Target, an archaeal restriction endonuclease (possibly a single domain of it): MEEEQDLKDLAASFLIPFLKEDRKKVKMIKDVKRETKNGKEYKFDFLILDEELNEEIGVLCKDWNRSISVNVVNSFVKTIKNLDLSFGIMIADKFSGPARVREENCDSLALINRGQMINWLQLKEENLSL

Starting binder, a nanobody: QVQLQESGGGLVQPGGSLRLSCAASGRDANSPVMGWFRQAPGKGREFVASIFKNGGTTDYTDSVKGRFTISRDNAKNTMYLQMNNLKPEDTATYYCARLGDYGDPSNPKDYDHWGQGTQVTVSS

Structure prediction before any mutation:
Amino acid sequence: MEEEQDLKDLAASFLIPFLKEDRKKVKMIKDVKRETKNGKEYKFDFLILDEELNEEIGVLCKDWNRSISVNVVNSFVKTIKNLDLSFGIMIADKFSGPARVREENCDSLALINRGQMINWLQLKEENLSL
Amino acid sequence: QVQLQESGGGLVQPGGSLRLSCAASGRDANSPVMGWFRQAPGKGREFVASIFKNGGTTDYTDSVKGRFTISRDNAKNTMYLQMNNLKPEDTATYYCARLGDYGDPSNPKDYDHWGQGTQVTVSS
């Protein structure tokens, strides 16, 4: 039995309403594999398709007890570029300081932690109750 | 709304081939993700293959890899399943379907529109 909501389940509950605030035609596909031209496979927890903007967003959930290092984030950025995706979102419990610096210097990357997702969902719920 | 119509089923000998078609019509007919499923008598619907709108990503159940090829023609709103080297265990009703706004392409519960099905029978 889990102590907290599963990270991937939380991410699904967060991402759809979050993205739909600014995007009209969004679909999210669970457990997607993508290949490069040379046959190298990459796995995403979700792939988001924005049909209006013709964008693809790769999402990776890292359910680790440790802070996500900048090396892990760099590998993810390379994956996004190798697959010619528009954007990448990495979701984890914690990100290291260097990982957050990497995010600041990359226009195609967002790092979202559990607290950020929970806080956003709580604020949205409070606004709907008003 | 969306309507899906399968065609191309039939009776074929083991080792033979068939090509199934799924014509989609209606609003949002050419969904970003489409799939093929099959159902043998007394069993649930089994994932066969899925394909993304832009034709870049496909997935197949293990028992059909290398024998079946999914493709789509977005201009005609039509999806295809080329089935080669057919085996008796491929005998089933084949359904095309459209994935909903969120889901797993291999999970039939995540598909929100279904065709009526086409019968494929592989027998001597």

The site centers on the target's V26–K30 strand, together with nearby strand residues R34, F46, L47 and L49, loop residues D31 and E51, and helix residues A12, I16 and K20. The binder's CDR3 runs along that strand, with CDR1 and CDR2 alongside. Numbering is sequential along each chain and follows no antibody scheme. All structures and binding effects are predictions that, however reasonable, have not been measured.

Variant 1 makes three CDR3 mutations, L99→I, G100→F and Y102→F, and ranks worse than the starting design. In the starting binder, L99 rests against target I29, G100 grazes K27, and Y102 lies among A12, I16, M28, K30 and F46. The variant cannot be placed reliably, leaving it unclear whether the added branching, the new ring or the missing hydroxyl matters.

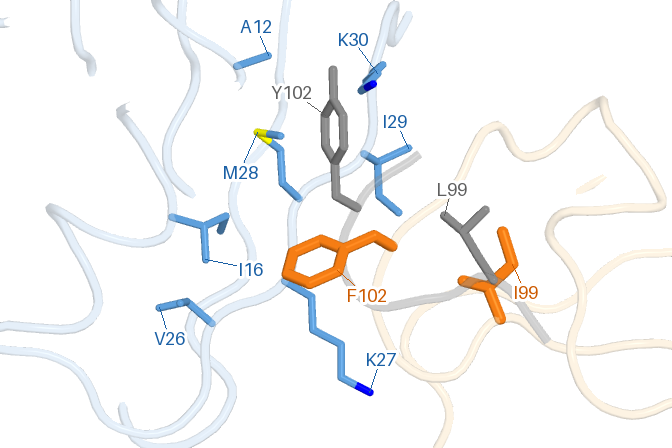
Y102→F and L99→I near target I16, M28 and I29, with old side chains in gray, new ones in orange and target residues in blue. Each close-up shows one of several predicted models, with close polar atoms joined by dashes; the text follows the consensus of the predictions, so the two can differ.

Variant 2 combines T57→E in CDR2 with G100→W and G103→E, and is computed to be unfavorable. Binder T57 originally hydrogen-bonds to target R34, while G103 pairs with the backbone of M28 and K30. Glutamate could in principle suit an arginine, but no dependable pose emerges, perhaps because both CDR3 glycines acquire side chains close to the strand.

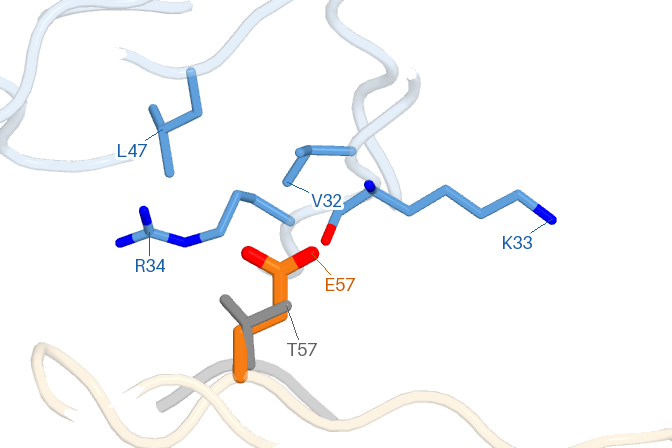
T57→E near target K33 and R34, with the variant overlaid on the earlier pose.

Variant 3, with only V33→Y in CDR1, is less likely to bind, by the model. The binder's valine touches target I29, and with tyrosine the binding mode becomes uncertain. The larger ring may not fit where several binder side chains converge.

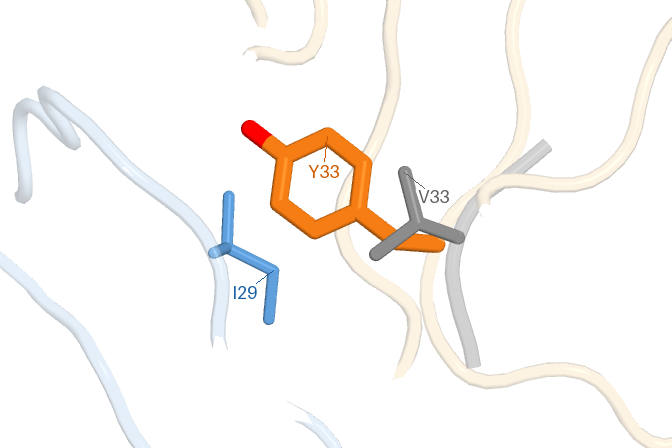
V33→Y beside target I29.

Variant 4 shortens one side chain, L99→A, and ranks far worse. The model finds no convincing arrangement of the complex. Alanine probably cannot supply the nonpolar cover that leucine gives target I29.

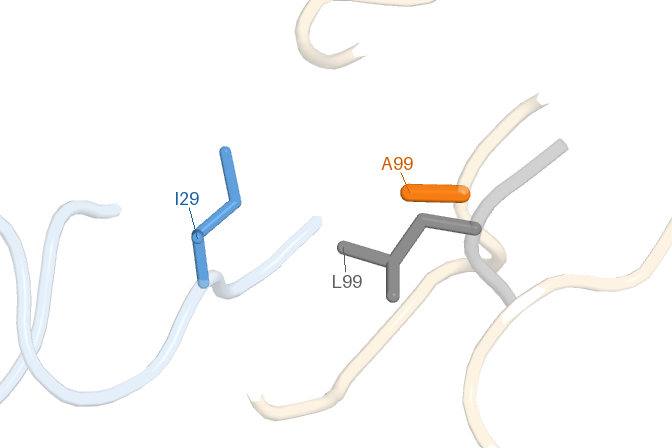
L99→A beside target I29.

In variant 5, T57→I, G103→P and P105→L are together computed to be strongly unfavorable. The pose is unresolved, but chemistry suggests two liabilities. Isoleucine lacks the hydroxyl that threonine can offer target R34, and proline lacks the backbone NH available to G103 for strand pairing. The effect of leucine replacing P105, a neighbor of target I29, cannot be separated from these.

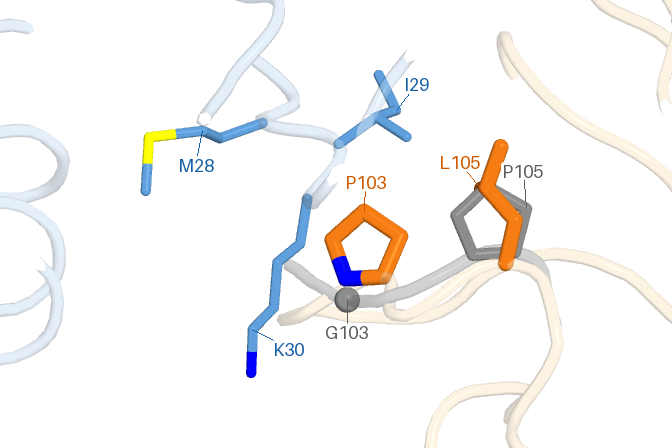
G103→P and P105→L near target M28, I29 and K30, with the variant overlaid on the earlier pose.

Variant 6 carries S31→Y in CDR1 with G100→F and G103→N, and by the model it is much less likely to bind. Binder S31 and G100 only brush target K27 beforehand, and the variant has no trustworthy pose in which to assess their aromatic replacements. Losing the glycines may crowd or stiffen the part of CDR3 that meets the strand.

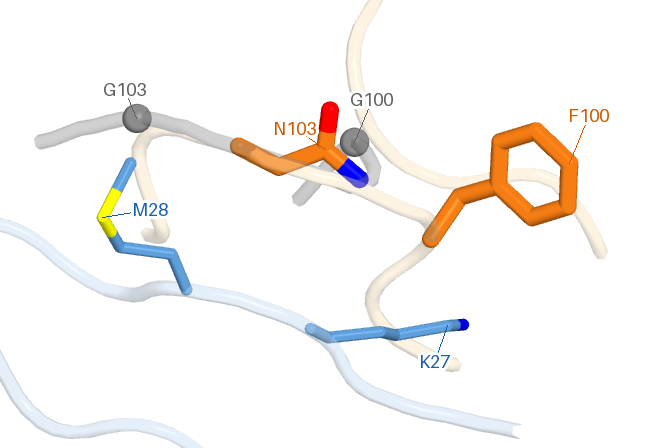
G103→N and G100→F near target K27 and M28.

Variant 7, the single CDR3 mutation P105→V, ranks far better and becomes the running best. Valine touches target I29 more lightly than proline does, so local packing does not explain the gain. Elsewhere, binder D28 forms a salt bridge with target K25. Releasing proline's backbone constraint may let the binder settle differently.

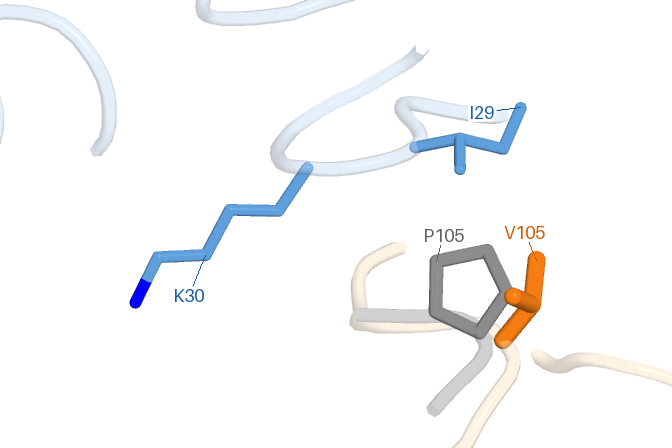
P105→V near target I29 and K30.

Variant 8 adds G100→Q, D101→W and D104→Q to this design and is computed to be highly unfavorable. Glutamine at 104 removes a negative charge next to target D31, but tryptophan at 101 cannot keep the aspartate's salt bridges to target K20 and K27. That loss or the side chain at 100 could be responsible, though the pose is too uncertain to tell.

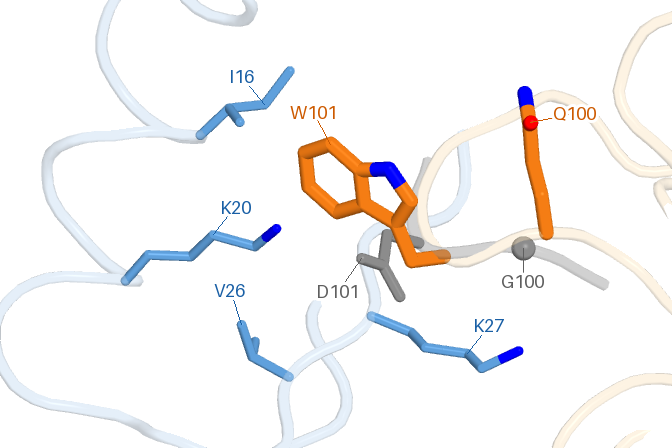
D101→W and G100→Q near target K20, V26 and K27.

With G55→N in CDR2, L99→F and D104→Y, variant 9 is more likely to bind, by the model, and all three mutations are carried forward. Binder N55 hydrogen-bonds to target E56, where glycine had no stable contact. F99 keeps the backbone hydrogen bond that L99 makes to K27 in the preceding best design, and adds contact with I29. Y104 lies against K30 and D31, replacing an acid that probably repelled D31. Binder V105 also closes on I29, and R98 no longer sits near the like-charged K27. Any of the three mutations could contribute.

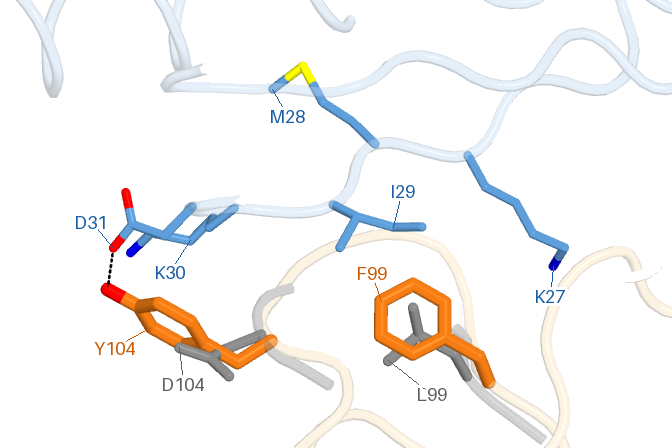
L99→F and D104→Y along target K27 to D31.

Variant 10 introduces N54→K, D101→H and G103→D and ranks much worse than the running best. The mutations affect binder N54's hydrogen bond to the target's own N54, D101's salt bridge to K27, and both residues that pair with the M28 backbone. Without a credible pose, their individual effects remain unknown.

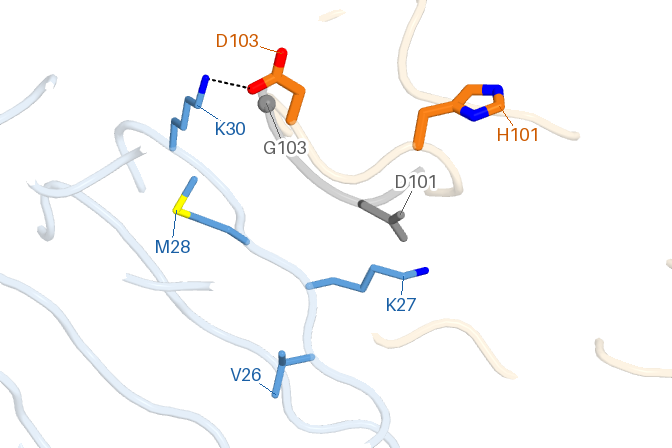
G103→D and D101→H near target K27, M28 and K30.

For variant 11, with N54→Y, T57→E and Y104→K, the computed effect is strongly unfavorable. Binder K104 retains the contacts with target K30 and D31 and adds a salt bridge to D31. However, Y54 loses the hydrogen bond to target N54, and E57 merely skims K33, R34 and E35 instead of hydrogen-bonding to R34. The CDR2 losses may outweigh the new charge pair.

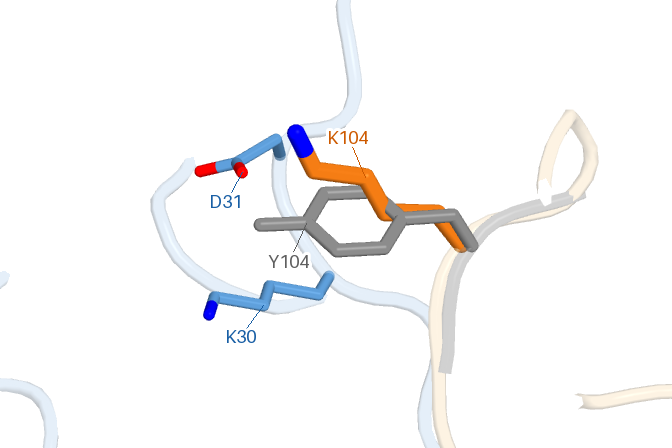
Y104→K beside target K30 and D31.

Variant 12 comprises S31→K, F99→A and D101→E, and the model makes it far less likely to bind. The binder adopts a different pose. Its E101 pairs with the backbone of target V26 instead of M28 and loses the K27 salt bridge, A99 touches K27 but not I29, and K31 approaches the like-charged K25. The shift suggests that the ring at 99, the shorter acid at 101, or both help keep the strands in register.

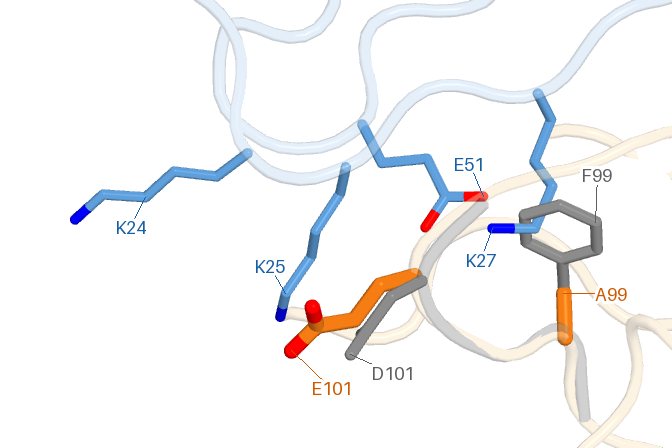
D101→E and F99→A near target K25 and K27, with the earlier binder overlaid on the new pose.

Variant 13 changes only G100→L and ranks far worse. The residue keeps its own backbone hydrogen bond to target K27, but neighboring F99 loses its bond to that lysine. A side chain here probably disturbs a loop shape that glycine permits, consistent with the earlier variants at this position.

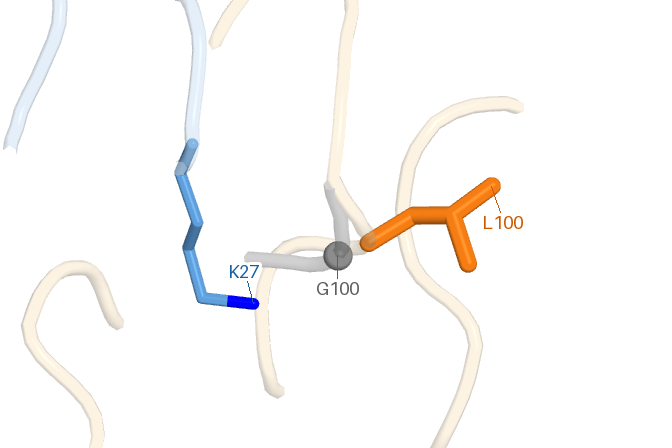
G100→L beside target K27.

N55→Y, G100→A and Y102→Q make up variant 14, which is computed to be unfavorable. Binder Y55 touches target E56 without the hydrogen bond, and Q102 retains only M28 of the tyrosine's partners A12, I16, M28 and K30. Glutamine presumably fills this largely nonpolar patch poorly. Binder F99 again loses its bond to K27, hinting that even a methyl group at 100 is disruptive.

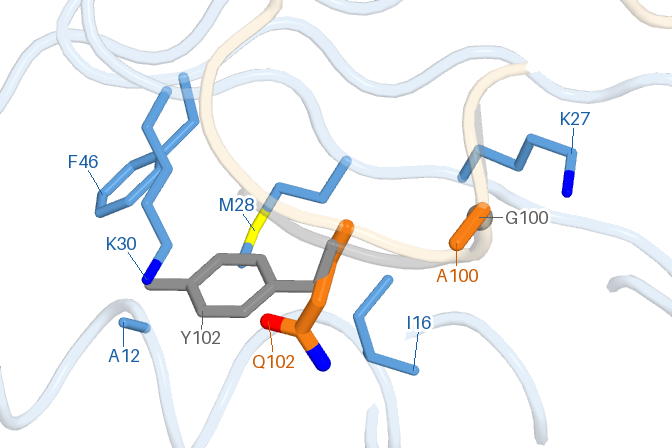
Y102→Q and G100→A near target A12, I16, K27 and M28.

Variant 15, bearing N55→R, T57→G and G100→V, is much less likely to bind, by the model. Despite its complementary charge, binder R55 only rests against target E56, and the hydrogen bond disappears. G57 gives up the hydrogen bond and most of the contact with R34, and binder P32 leaves target L49. V100 keeps its backbone bond to K27, so the visible damage is mainly in CDR2.

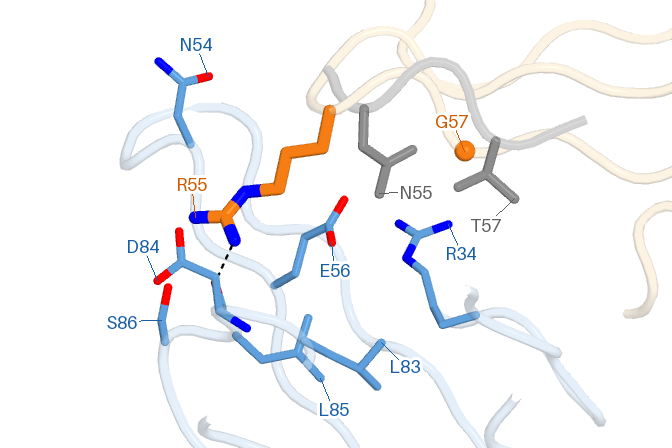
N55→R and T57→G near target R34 and E56.

Variant 16 brings together S31→I, F52→I in CDR2 and Y104→W, and ranks better, making it the new running best. Binder W104 stays against target K30 and D31 and adds a hydrogen bond to D31. The smaller I52 keeps I29 and L49 but gives up R34 and L47, while binder V33 gains contact with I29. I31 has no lasting target contact, and the binder's D28–K25 salt bridge and P32–L49 contact with the target are lost. The tryptophan is a plausible source of the gain, but it is not tested alone against tyrosine.

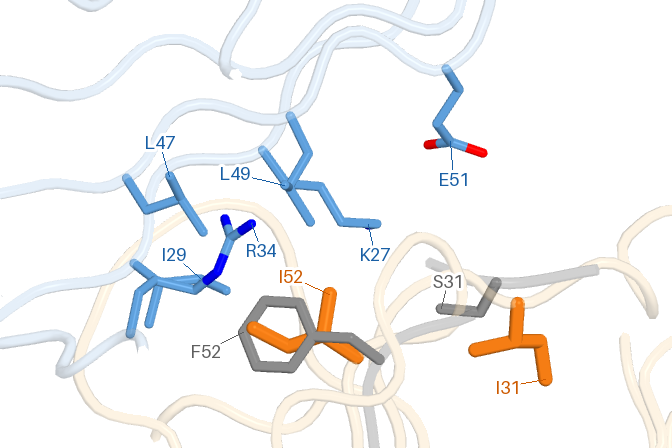
F52→I and S31→I near target K27, I29, L49 and E51.

Variant 17 restores the starting residue with W104→D and is computed to be unfavorable. Aspartate gives up the ring's contacts and hydrogen bond and again places a negative charge beside target D31. Binder T57 also loses its hydrogen bond to R34, and V105 its contact with I29. This isolated mutation supports tryptophan over aspartate here, probably through both packing and charge.

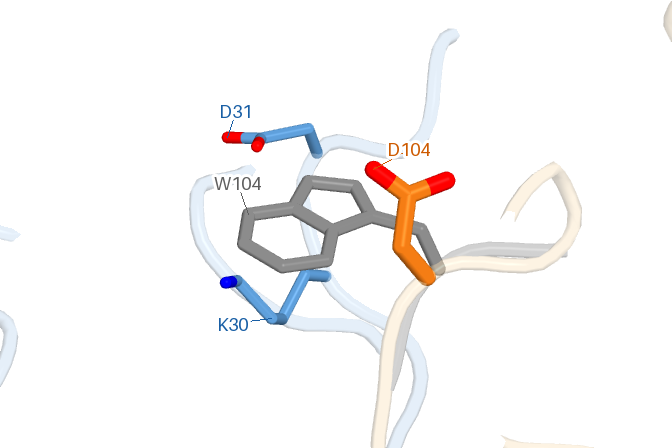
W104→D beside target K30 and D31.

The best design overall is variant 16, which carries S31→I, F52→I, G55→N, L99→F, D104→W and P105→V. It has a confidently modelled interface and ranks far better than the start.

Final binder: QVQLQESGGGLVQPGGSLRLSCAASGRDANIPVMGWFRQAPGKGREFVASIIKNNGTTDYTDSVKGRFTISRDNAKNTMYLQMNNLKPEDTATYYCARFGDYGWVSNPKDYDHWGQGTQVTVSS

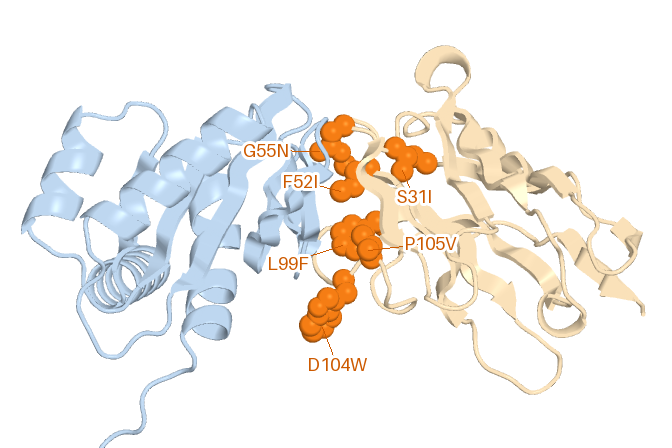
The final complex, with the target in pale blue, the binder in pale orange and side chains that differ from the start as orange spheres.

For this target, the predictions favor a CDR3 that hydrogen-bonds along K27–K30 through the backbone of binder residues 99, 100, 101 and 103. Glycine is preferred at 100 and probably at 103, although 103 never changes alone. Around this core, the favored design places aspartate at 101 against target K27, tyrosine at 102 on the A12, I16, M28 and F46 patch, and tryptophan at 104 against K30 and D31. Target I29 is covered by nonpolar binder residues: a large one at 99, isoleucine at 52, and valine at 33 and 105, the last clearly outranking proline. In CDR2, the small polar N55 and T57 appear to suit target E56 and R34, though the evidence comes from combined mutations.

The predictions argue against alanine at 99, tyrosine at 33, a side chain at 100 and an acid at 104. They also give no support for trading existing hydrogen bonds for long charged side chains on charge complementarity alone.